# Mutating a minibinder against a transglycosylase SLT domain

The target is a transglycosylase SLT domain-containing protein from Pseudomonadota.

Target sequence: MAPKPKKKIHSHKDKLTPKSVTAPQKVEVDDTARLKEIRSLVEKNNQSSLPTDLIICQIYMESRFDSNPHNSDSSAKGLMQLLKAPIREMYRIENMQKPRSERLTDEEAFKKADVFHDSPSLLNDAINIQTGTKYLQMLIDKQKKKGASDPISEAYKDYRGLRNGIYYRKIKAMADKLKDNPESMQILRDGVK

Starting binder: SMTIDEAIEALEMRLKYKRDRLKDLESASNANSASGKAQIQSLKSFIKDAIEELEEAKKEKAQ

Computed backbone of the complex, before any changes:
């Protein structure tokens, strides 16, 4: 039986309920325990030849290890902050590898890419890392085919859309230090200053 | 691969989003709590990074 309350006399405190952000617990997703979790996720899900420590540093620079940052928008998703343009290029590259009879137009491929990017899948840490590292590997492979003397550095320039090389040099410097001290959050924090 | 114009547009959009989010955090009821202050400080760090990246991108485009 579900008795109806006779009446509620309580003051309503009112809820002053701001629609607050449910103040997530601190930005401390950047602690040593979280670093260990991220390392395990990267080890299991990396689809590239890139070293684990490099991908960890990239994730830290992009999201501070937050799987769903409050500052993300529909164009930047998850741990690696994946944008629509990279996902569209990934779909275009895969489409061009199909037999001609199975090949879509670029417009059709981009529609599929956008459906994937808009889906909740990229907020899943494993799928996010798989997707971003797969795209990086595609760019590395392209640069190797072009005969680049440093395919990884050139791939990161393609990834960023900038030719100055600062992004890759920054995460590589962090990763070299992290390799020597794999549990050091301080190296990560210092690297993003 | 992204073009420089796509990179700049993405950086500008992410910076705008972060600034709007900062405004929301600074006006939230918990802004003065330890947790709220930490979130605000972290977001300011992201905003500083975004401004620096955008400045570098604009320099590259001007070359």
């Amino acid at each position: 039986m579900a008795p109806k309350p006779k009446k509620k006399i309580h003051s309503h405190k009112d809820k002053l309920t701001p629609k607050s952000v449910t103040a997530p617990q601190k930005v401390e997703v950047d602690d040593t325990a979280r670093l260990k979790e991220i390392r395990s996720l990267v080890e299991k899900n990396n689809q590239s030849s890139l070293p684990t420590d490099l991908i960890i540093c990239q994730i830290y620079m992009e999201s501070r290890f937050d799987s769903n940052p409050h500052n993300s928008d529909s164009s930047a998703k998850g741990l690696m902050q994946l944008l629509k343009a990279p996902i569209r290029e990934m779909y275009r590259i895969e489409n061009m590898q199909k037999p001609r009879s199975e090949r879509l137009t670029d417009e059709e491929a981009f529609k599929k890419a956008d459906v994937f990017h808009d889906s909740p899948s990229l907020l899943n840490d494993a799928i996010n890392i798989q997707t971003g590292t797969k795209y990086l590997q595609m760019l590395i492979d392209k640069q190797k085919k072009k005969g680049a003397s440093d395919p990884i550095s050139e791939a990161y320039k393609d990834y960023r859309g900038l030719r100055n090389g600062i992004y890759y040099r920054k995460i590589k410097a962090m990763a070299d230090k992290l390799k020597d001290n794999p549990e050091s959050m301080q190296i990560l924090r210092d690297g993003v200053k | 691969s992204m073009t420089i114009d796509e990179a700049i547009e993405a950086l500008e959009m992410r910076l705008k989003y972060k600034r709007d989010r900062l405004k929301d955090l600074e006006s939230a009821s918990n802004a003065n709590s330890a947790s709220g202050k930490a979130q605000i400080q972290s977001l300011k760090s992201f905003i500083k990074d975004a401004i620096e990246e955008l400045e570098e991108a604009k320099k590259e485009k001007a070359q």

All structures and effects on binding here are a model's plausible guesses, not measurements.

## 1. A7W

Binder A7, in helix 1, rests against target G161 and L162. Is predicted binding lost with A7W?

Yes, it declines sharply, and the variant has no reliable pose. Alanine can lie very close to a target loop, and the gap probably cannot hold tryptophan's large rings.

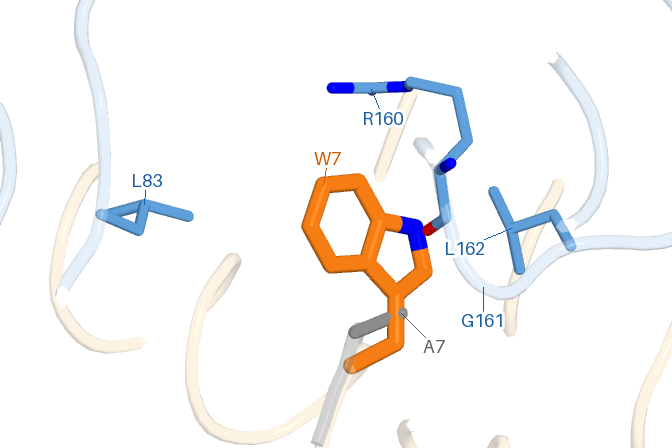
A7W laid onto the earlier pose near target L83 and R160 to L162, with the old side chain gray, the new one orange and target residues blue. In every panel, a dashed line is a polar contact in that particular model; the discussion ignores those that don't recur across predictions.

## 2. Y17S and S42N

Binder Y17, in helix 1, lies against target H70 and S72 and hydrogen-bonds to the H70 backbone. S42, in helix 2, has no lasting contact. Are Y17S and S42N favourable for binding?

Yes, the prediction is strongly favourable, and this variant becomes the incumbent, the best design so far. Binder S17 only grazes target H70 to S72, and N42 brushes target R64. Binder M13 now packs against target D73 and K16 forms a salt bridge with it, while D49 loses its bridge to target R64. Removing the ring may let helix 1 settle better, though either mutation could be responsible.

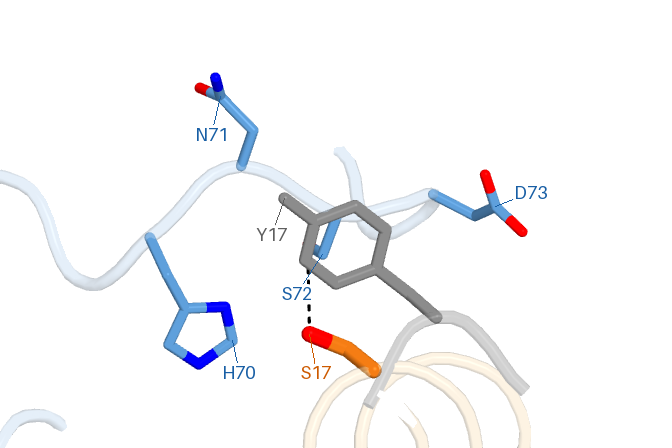
Y17S beside target H70, N71, S72 and D73.

## 3. M2T and I4T

Binder M2, in the N-terminal loop, packs against target L83 and P86 and makes a backbone hydrogen bond with D158. I4, in helix 1, rests on target L162. What happens to binding with M2T and I4T?

It likely drops steeply, with no dependable pose. Threonine offers less nonpolar surface than either residue, so hydrophobic packing may suffer at one or both sites.

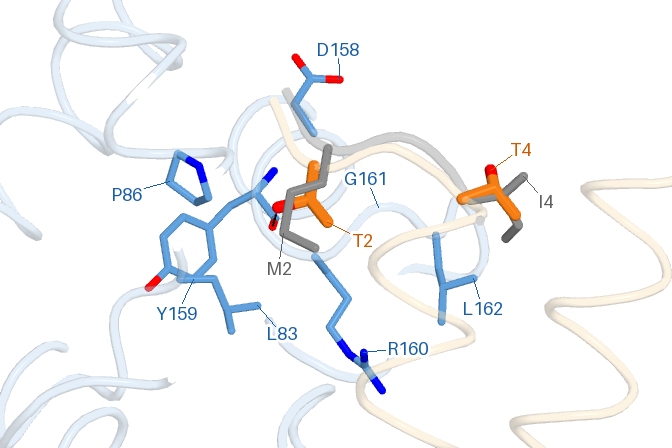
M2T and I4T with target L83, P86 and D158 to L162.

## 4. E53D

Binder E53, in helix 2, forms a salt bridge with target R160. Does E53D weaken or strengthen the association?

It is predicted to strengthen it greatly and becomes the incumbent. D53 keeps the same bridge, so the contacts alone do not explain the gain. Aspartate is shorter and less flexible, and may hold the charge in place more economically.

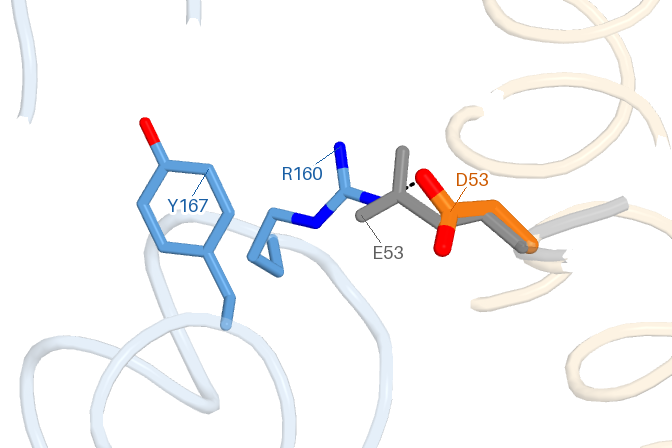
E53D with target R160 and Y167.

## 5. M2R and S17A

Binder M2 still lies against target L83 and P86, and S17 now hydrogen-bonds to target N71. Does the M2R, S17A variant bind better than the incumbent?

No, it is predicted to be far poorer and finds no convincing pose. Arginine brings charge to a nonpolar contact, and alanine lacks serine's hydrogen-bonding hydroxyl. Either could matter.

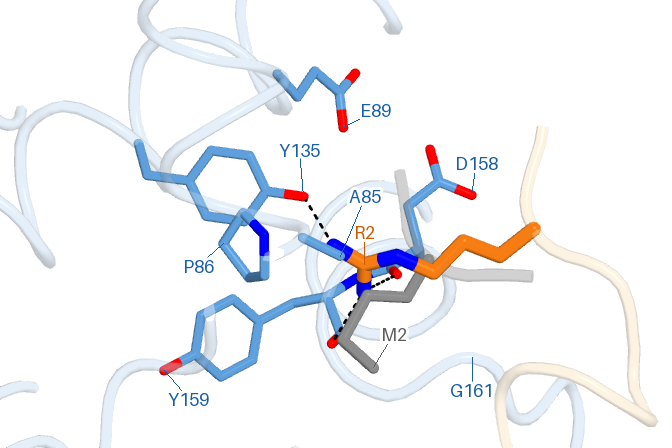
M2R with target A85, P86, E89, Y135, D158, Y159 and G161.

## 6. M2H and M13H

Binder M2 covers target L83 and P86, while M13, in helix 1, has no persistent contact in the incumbent. Is predicted binding lost with M2H and M13H?

Yes, it falls markedly, leaving the pose uncertain. Histidine's rigid, polar ring may fit poorly where methionine's flexible chain lay. Replacing M2 is the common thread in variants 3, 5 and 6, although each has another mutation.

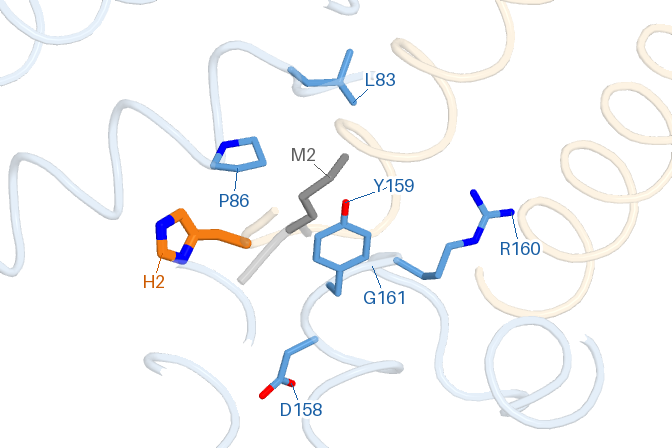
M2H laid onto the earlier pose near target L83, P86 and D158 to G161.

## 7. E60R

Binder E60, near the end of helix 2, packs against target L162 and R163 and hydrogen-bonds to the R163 backbone. Is E60R a favourable change?

No, it is predicted to be highly unfavourable, with no reliable pose. Arginine cannot accept a hydrogen bond through its side chain as glutamate does, and its length and charge probably sit badly beside target R163.

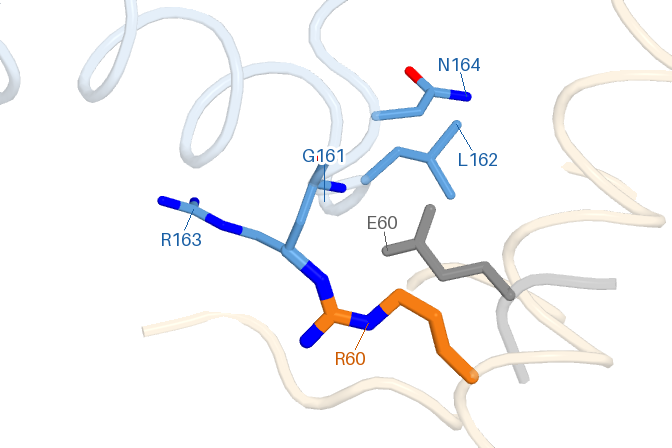
E60R beside target G161 to N164.

## 8. A38Y and E60Y

Binder A38, in helix 2, touches target K26, and E60 holds the target's R163 backbone. What happens to binding with A38Y and E60Y?

It likely goes far down, and no clear pose emerges. Like arginine, tyrosine may be too large at position 60, but the ring at 38 could also contribute.

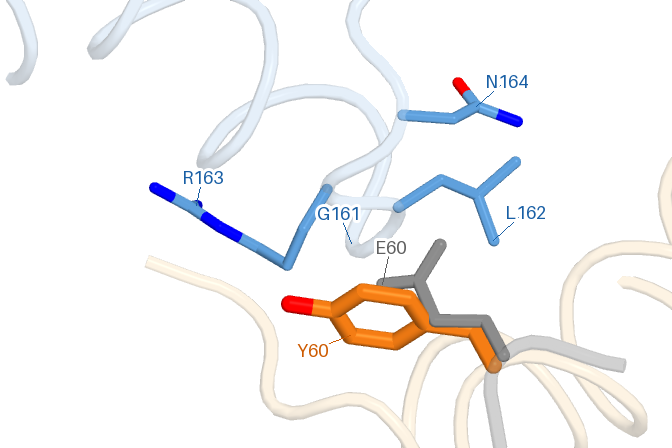
E60Y beside target G161 to N164.

## 9. A38R and E60Q

Binder A38 again starts against target K26, and E60 against target L162 and R163. Do A38R and E60Q weaken or strengthen the association?

They strengthen it in the prediction, giving a new incumbent. Binder Q60 hydrogen-bonds to the backbone of both target G161 and R163, plausibly because an amide of glutamate's size can donate as well as accept. Binder R38 sits near the like charge of target R189.

Elsewhere, binder D49 gains a salt bridge with target K170, D53 packs on target L162, and E56 on target N164. Binder A7 leaves target L162, and S45 loses a hydrogen bond to target V192. Q60 offers the clearer explanation, but its effect is not isolated.

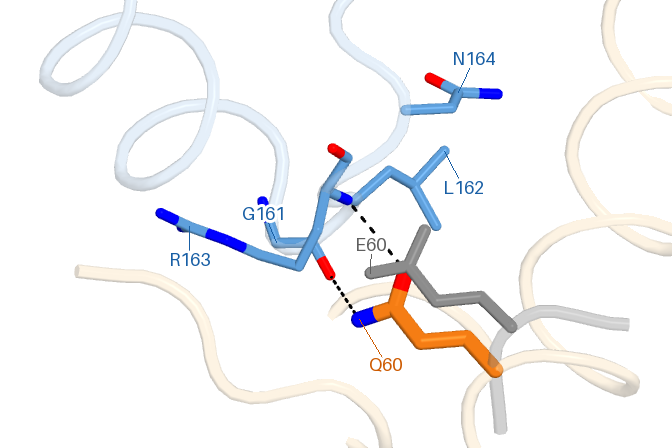
E60Q beside target G161 to N164.

## 10. L11Q and A57Y

Binder L11, in helix 1, grazes target R160, and A57, in helix 2, grazes target L162. Is the L11Q, A57Y variant a better binder than the incumbent?

No, it is expected to bind much worse. Q11 makes no steady contact, while Y57 packs on target L162 and hydrogen-bonds to the R160 backbone. The pose shifts, and helix 2 gains contacts, but binder S1 loses its hydrogen bonds to target Y135 and K142, and M2 its bond to target D158. The ring may lever the N-terminus away, though losing leucine could also hurt.

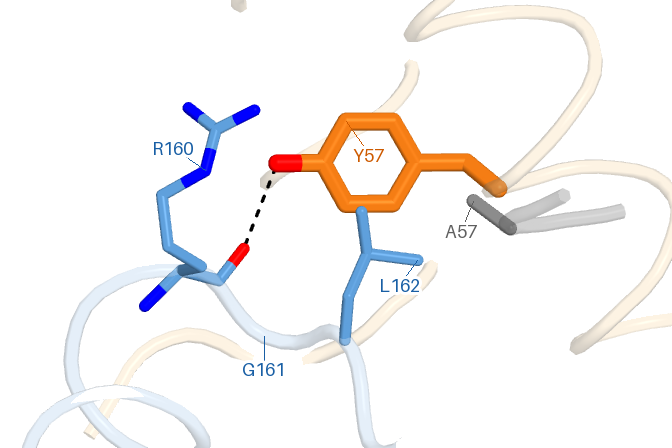
A57Y with target R160, G161 and L162.

## 11. R21S and S45D

Binder R21, in helix 1, leans on target H70, and S45, in helix 2, hydrogen-bonds to target R64. Is predicted binding lost with R21S and S45D?

No, it is preserved, and the incumbent stays. S21 hydrogen-bonds to the target's H70 backbone, while D45 only skims target R64 and V192. Binder D24 gains hydrogen bonds to target H70 and N71. Target D73 loses both its bridge to binder K16 and its like-charged neighbour, binder D20. These exchanges may roughly cancel.

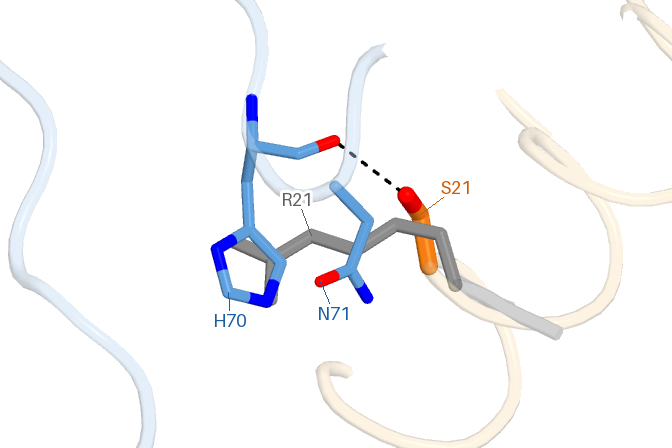
R21S with target H70 and N71.

## 12. S27Q and R38I

Binder S27, in helix 1, has no lasting contact, and R38 lies near target R189. Are S27Q and R38I favourable?

They are predicted to be neutral and are not kept. Q27 also lacks steady contact, I38 brushes target D30, and binder S45 regains its bond to the target's V192 backbone. Arginine appears dispensable at 38, which indirectly points to Q60 in variant 9.

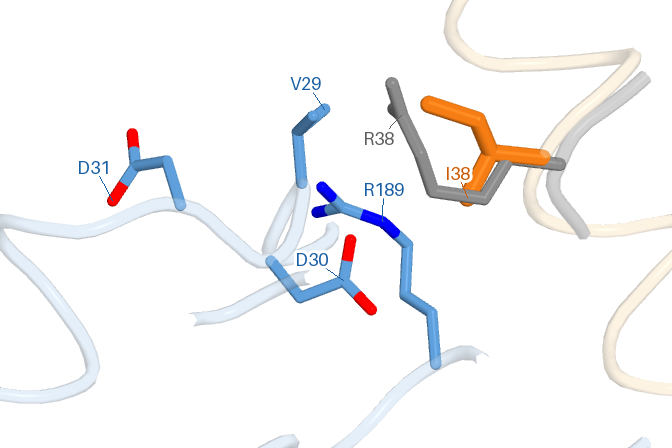
R38I with target V29, D30, D31 and R189.

## 13. E6P

Binder E6, early in helix 1, packs against target A85. What happens to binding with E6P?

It likely falls a long way, without a trustworthy pose. Proline lacks glutamate's reach and a backbone NH, so it may both lose the contact and distort the helix beside the N-terminal loop.

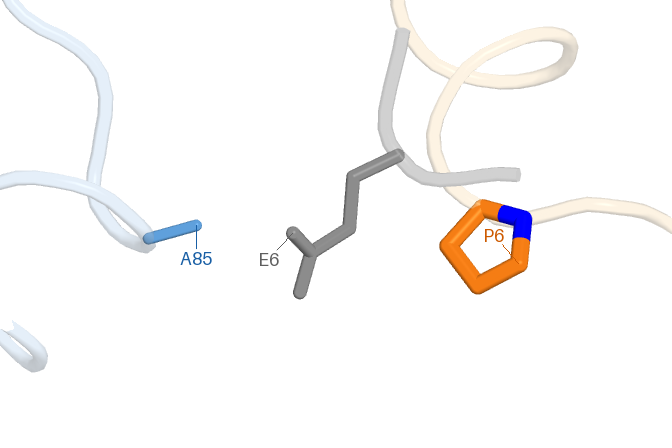
E6P laid onto the earlier pose beside target A85.

## 14. I4L and K48W

Binder I4 now lightly touches target G161 and L162, and K48, in helix 2, grazes target K193. Do I4L and K48W weaken or strengthen the association?

They weaken it greatly in the model. L4 keeps the light contacts, and W48 finds no steady partner. The pose shifts, and binder Q60 loses its bond to target G161, and K16 its bridge to target D73. The mutated residues' own contacts do not explain so large a change.

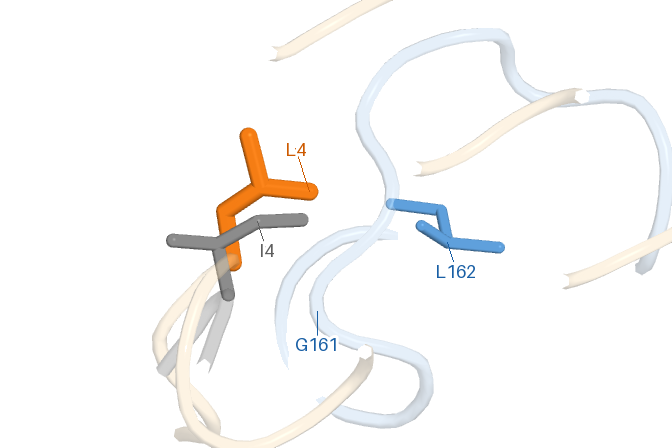
I4L with target G161 and L162.

## 15. E6D and K18Q

Binder E6 rests on target A85, and K18, in helix 1, skims target P69 and N71. Does the E6D, K18Q variant bind better than the incumbent?

No, its predicted binding is much poorer. D6 only just reaches target A85, while Q18 packs on target H70. Binder S1 loses its bond to target K142, A7 its packing on target G161, and R14 its bond to the target's E62 backbone. As with proline, a shorter residue at 6 may loosen this end, though K18Q could share the responsibility.

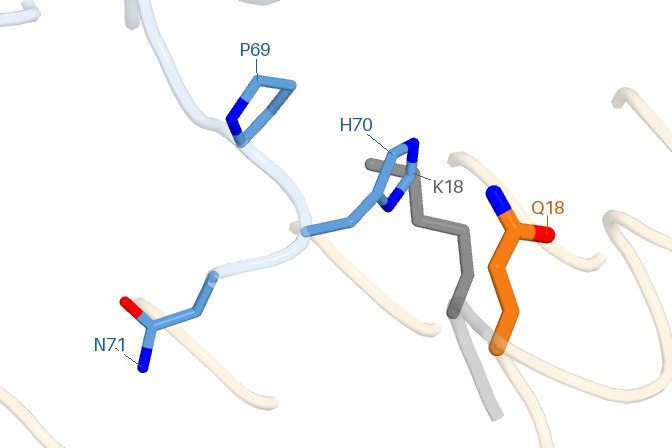
K18Q with target P69, H70 and N71.

## 16. K16H and S45W

Binder K16, in helix 1, packs against target D73 and forms a salt bridge with it. S45 hydrogen-bonds to target R64. Is predicted binding lost with K16H and S45W?

No, it holds about level, so the incumbent remains. H16 hydrogen-bonds to target D73, W45 packs on target K193, and binder N42 takes over the bond to target R64. Binder R14 loses its bond to target E62 and nears the like-charged R160, while binder F46 leaves target S63. Position 45 apparently has room for bulk, with substitute contacts offsetting the losses.

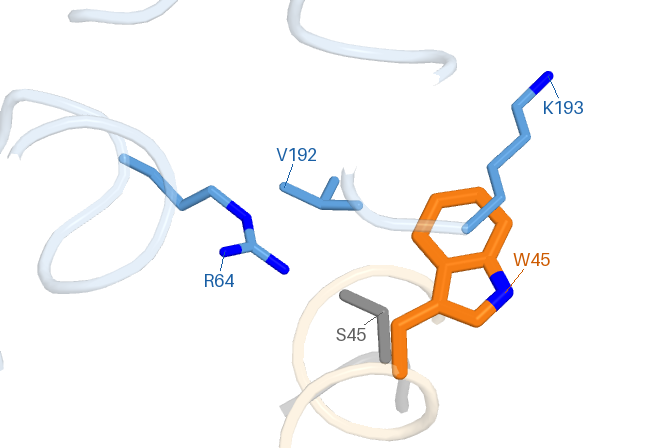
S45W with target R64, V192 and K193.

## 17. R21K

Binder R21 packs against target H70. Is R21K a favourable change?

It is predicted to be neither helpful nor harmful, and is not adopted. Lysine, also long and positive, keeps the packing. Target D73 again loses both binder K16 and D20, suggesting that their attraction and repulsion add up to little.

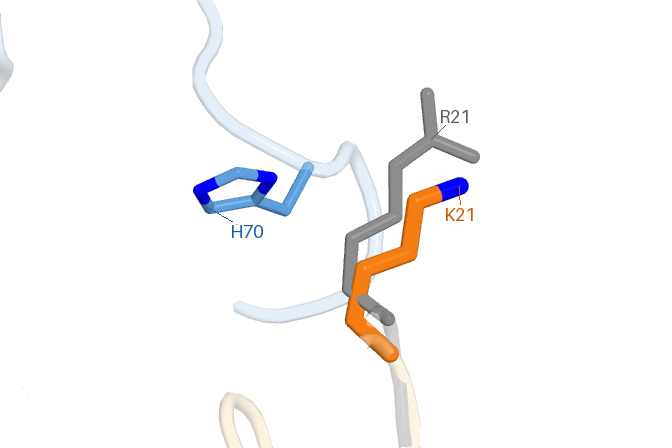
R21K beside target H70.

## 18. S27R and A57F

Binder S27 has no steady partner, and A57 lightly touches target L162. What happens to binding with S27R and A57F?

It likely drops substantially. R27 makes no lasting contact, while F57 packs on target G161 and L162. The pose shifts, and despite new contacts from binder R21, D49 and E56, binder S1 loses its hydrogen bonds to target E89, Y135 and K142. The echo of variant 10 suggests that a ring at 57 dislodges the N-terminus.

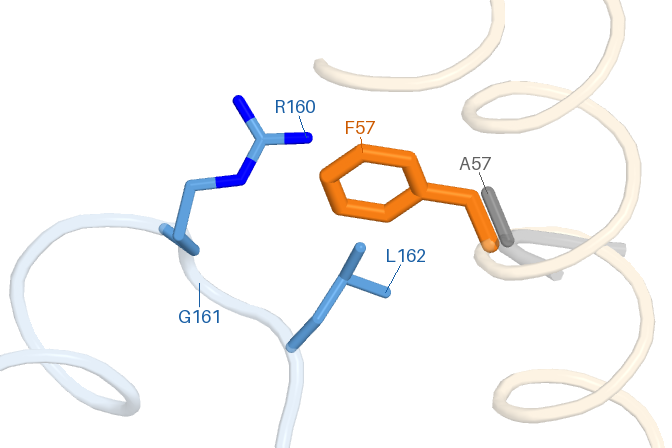
A57F with target R160 to L162, the old binder laid onto the new pose.

## What the target wants

The best design is variant 9, carrying Y17S, A38R, S42N, E53D and E60Q. It has a confidently modelled interface and is predicted to bind far better than the start.

Final binder: SMTIDEAIEALEMRLKSKRDRLKDLESASNANSASGKRQIQNLKSFIKDAIEDLEEAKKQKAQ

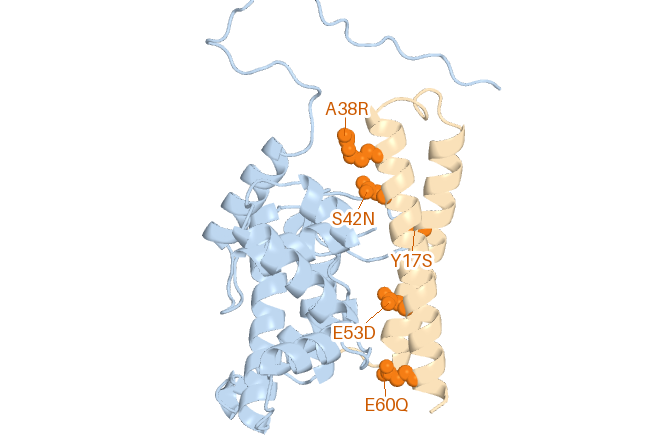
The final complex, target pale blue and binder pale orange, with side chains that differ from the start as orange spheres.

The predictions favour a well-seated binder N-terminus. S1 hydrogen-bonds to target E89, Y135 and K142, while M2 bonds to the target's D158 backbone and lays its flexible, nonpolar chain against L83, P86 and R160. Nearby, they favour keeping glutamate at binder position 6 against target A85, and a small alanine at 7 against target G161.

Along the target's R160 to N164 loop, they favour a short acid at binder position 53, alanine at 57 and glutamine at 60. Serine at binder position 17 accompanies a large predicted gain, shared with S42N. Binder R14, F46 and D49 also contact the target, but their side-chain needs are untested. Positions 16, 21, 38 and 45 appear more forgiving.

The predictions argue against rings at binder positions 7 and 57, arginine or tyrosine at 60, proline at 6 and, less cleanly, replacing M2 or I4. Above all, they disfavour extra local packing that costs the N-terminus its hold on the target.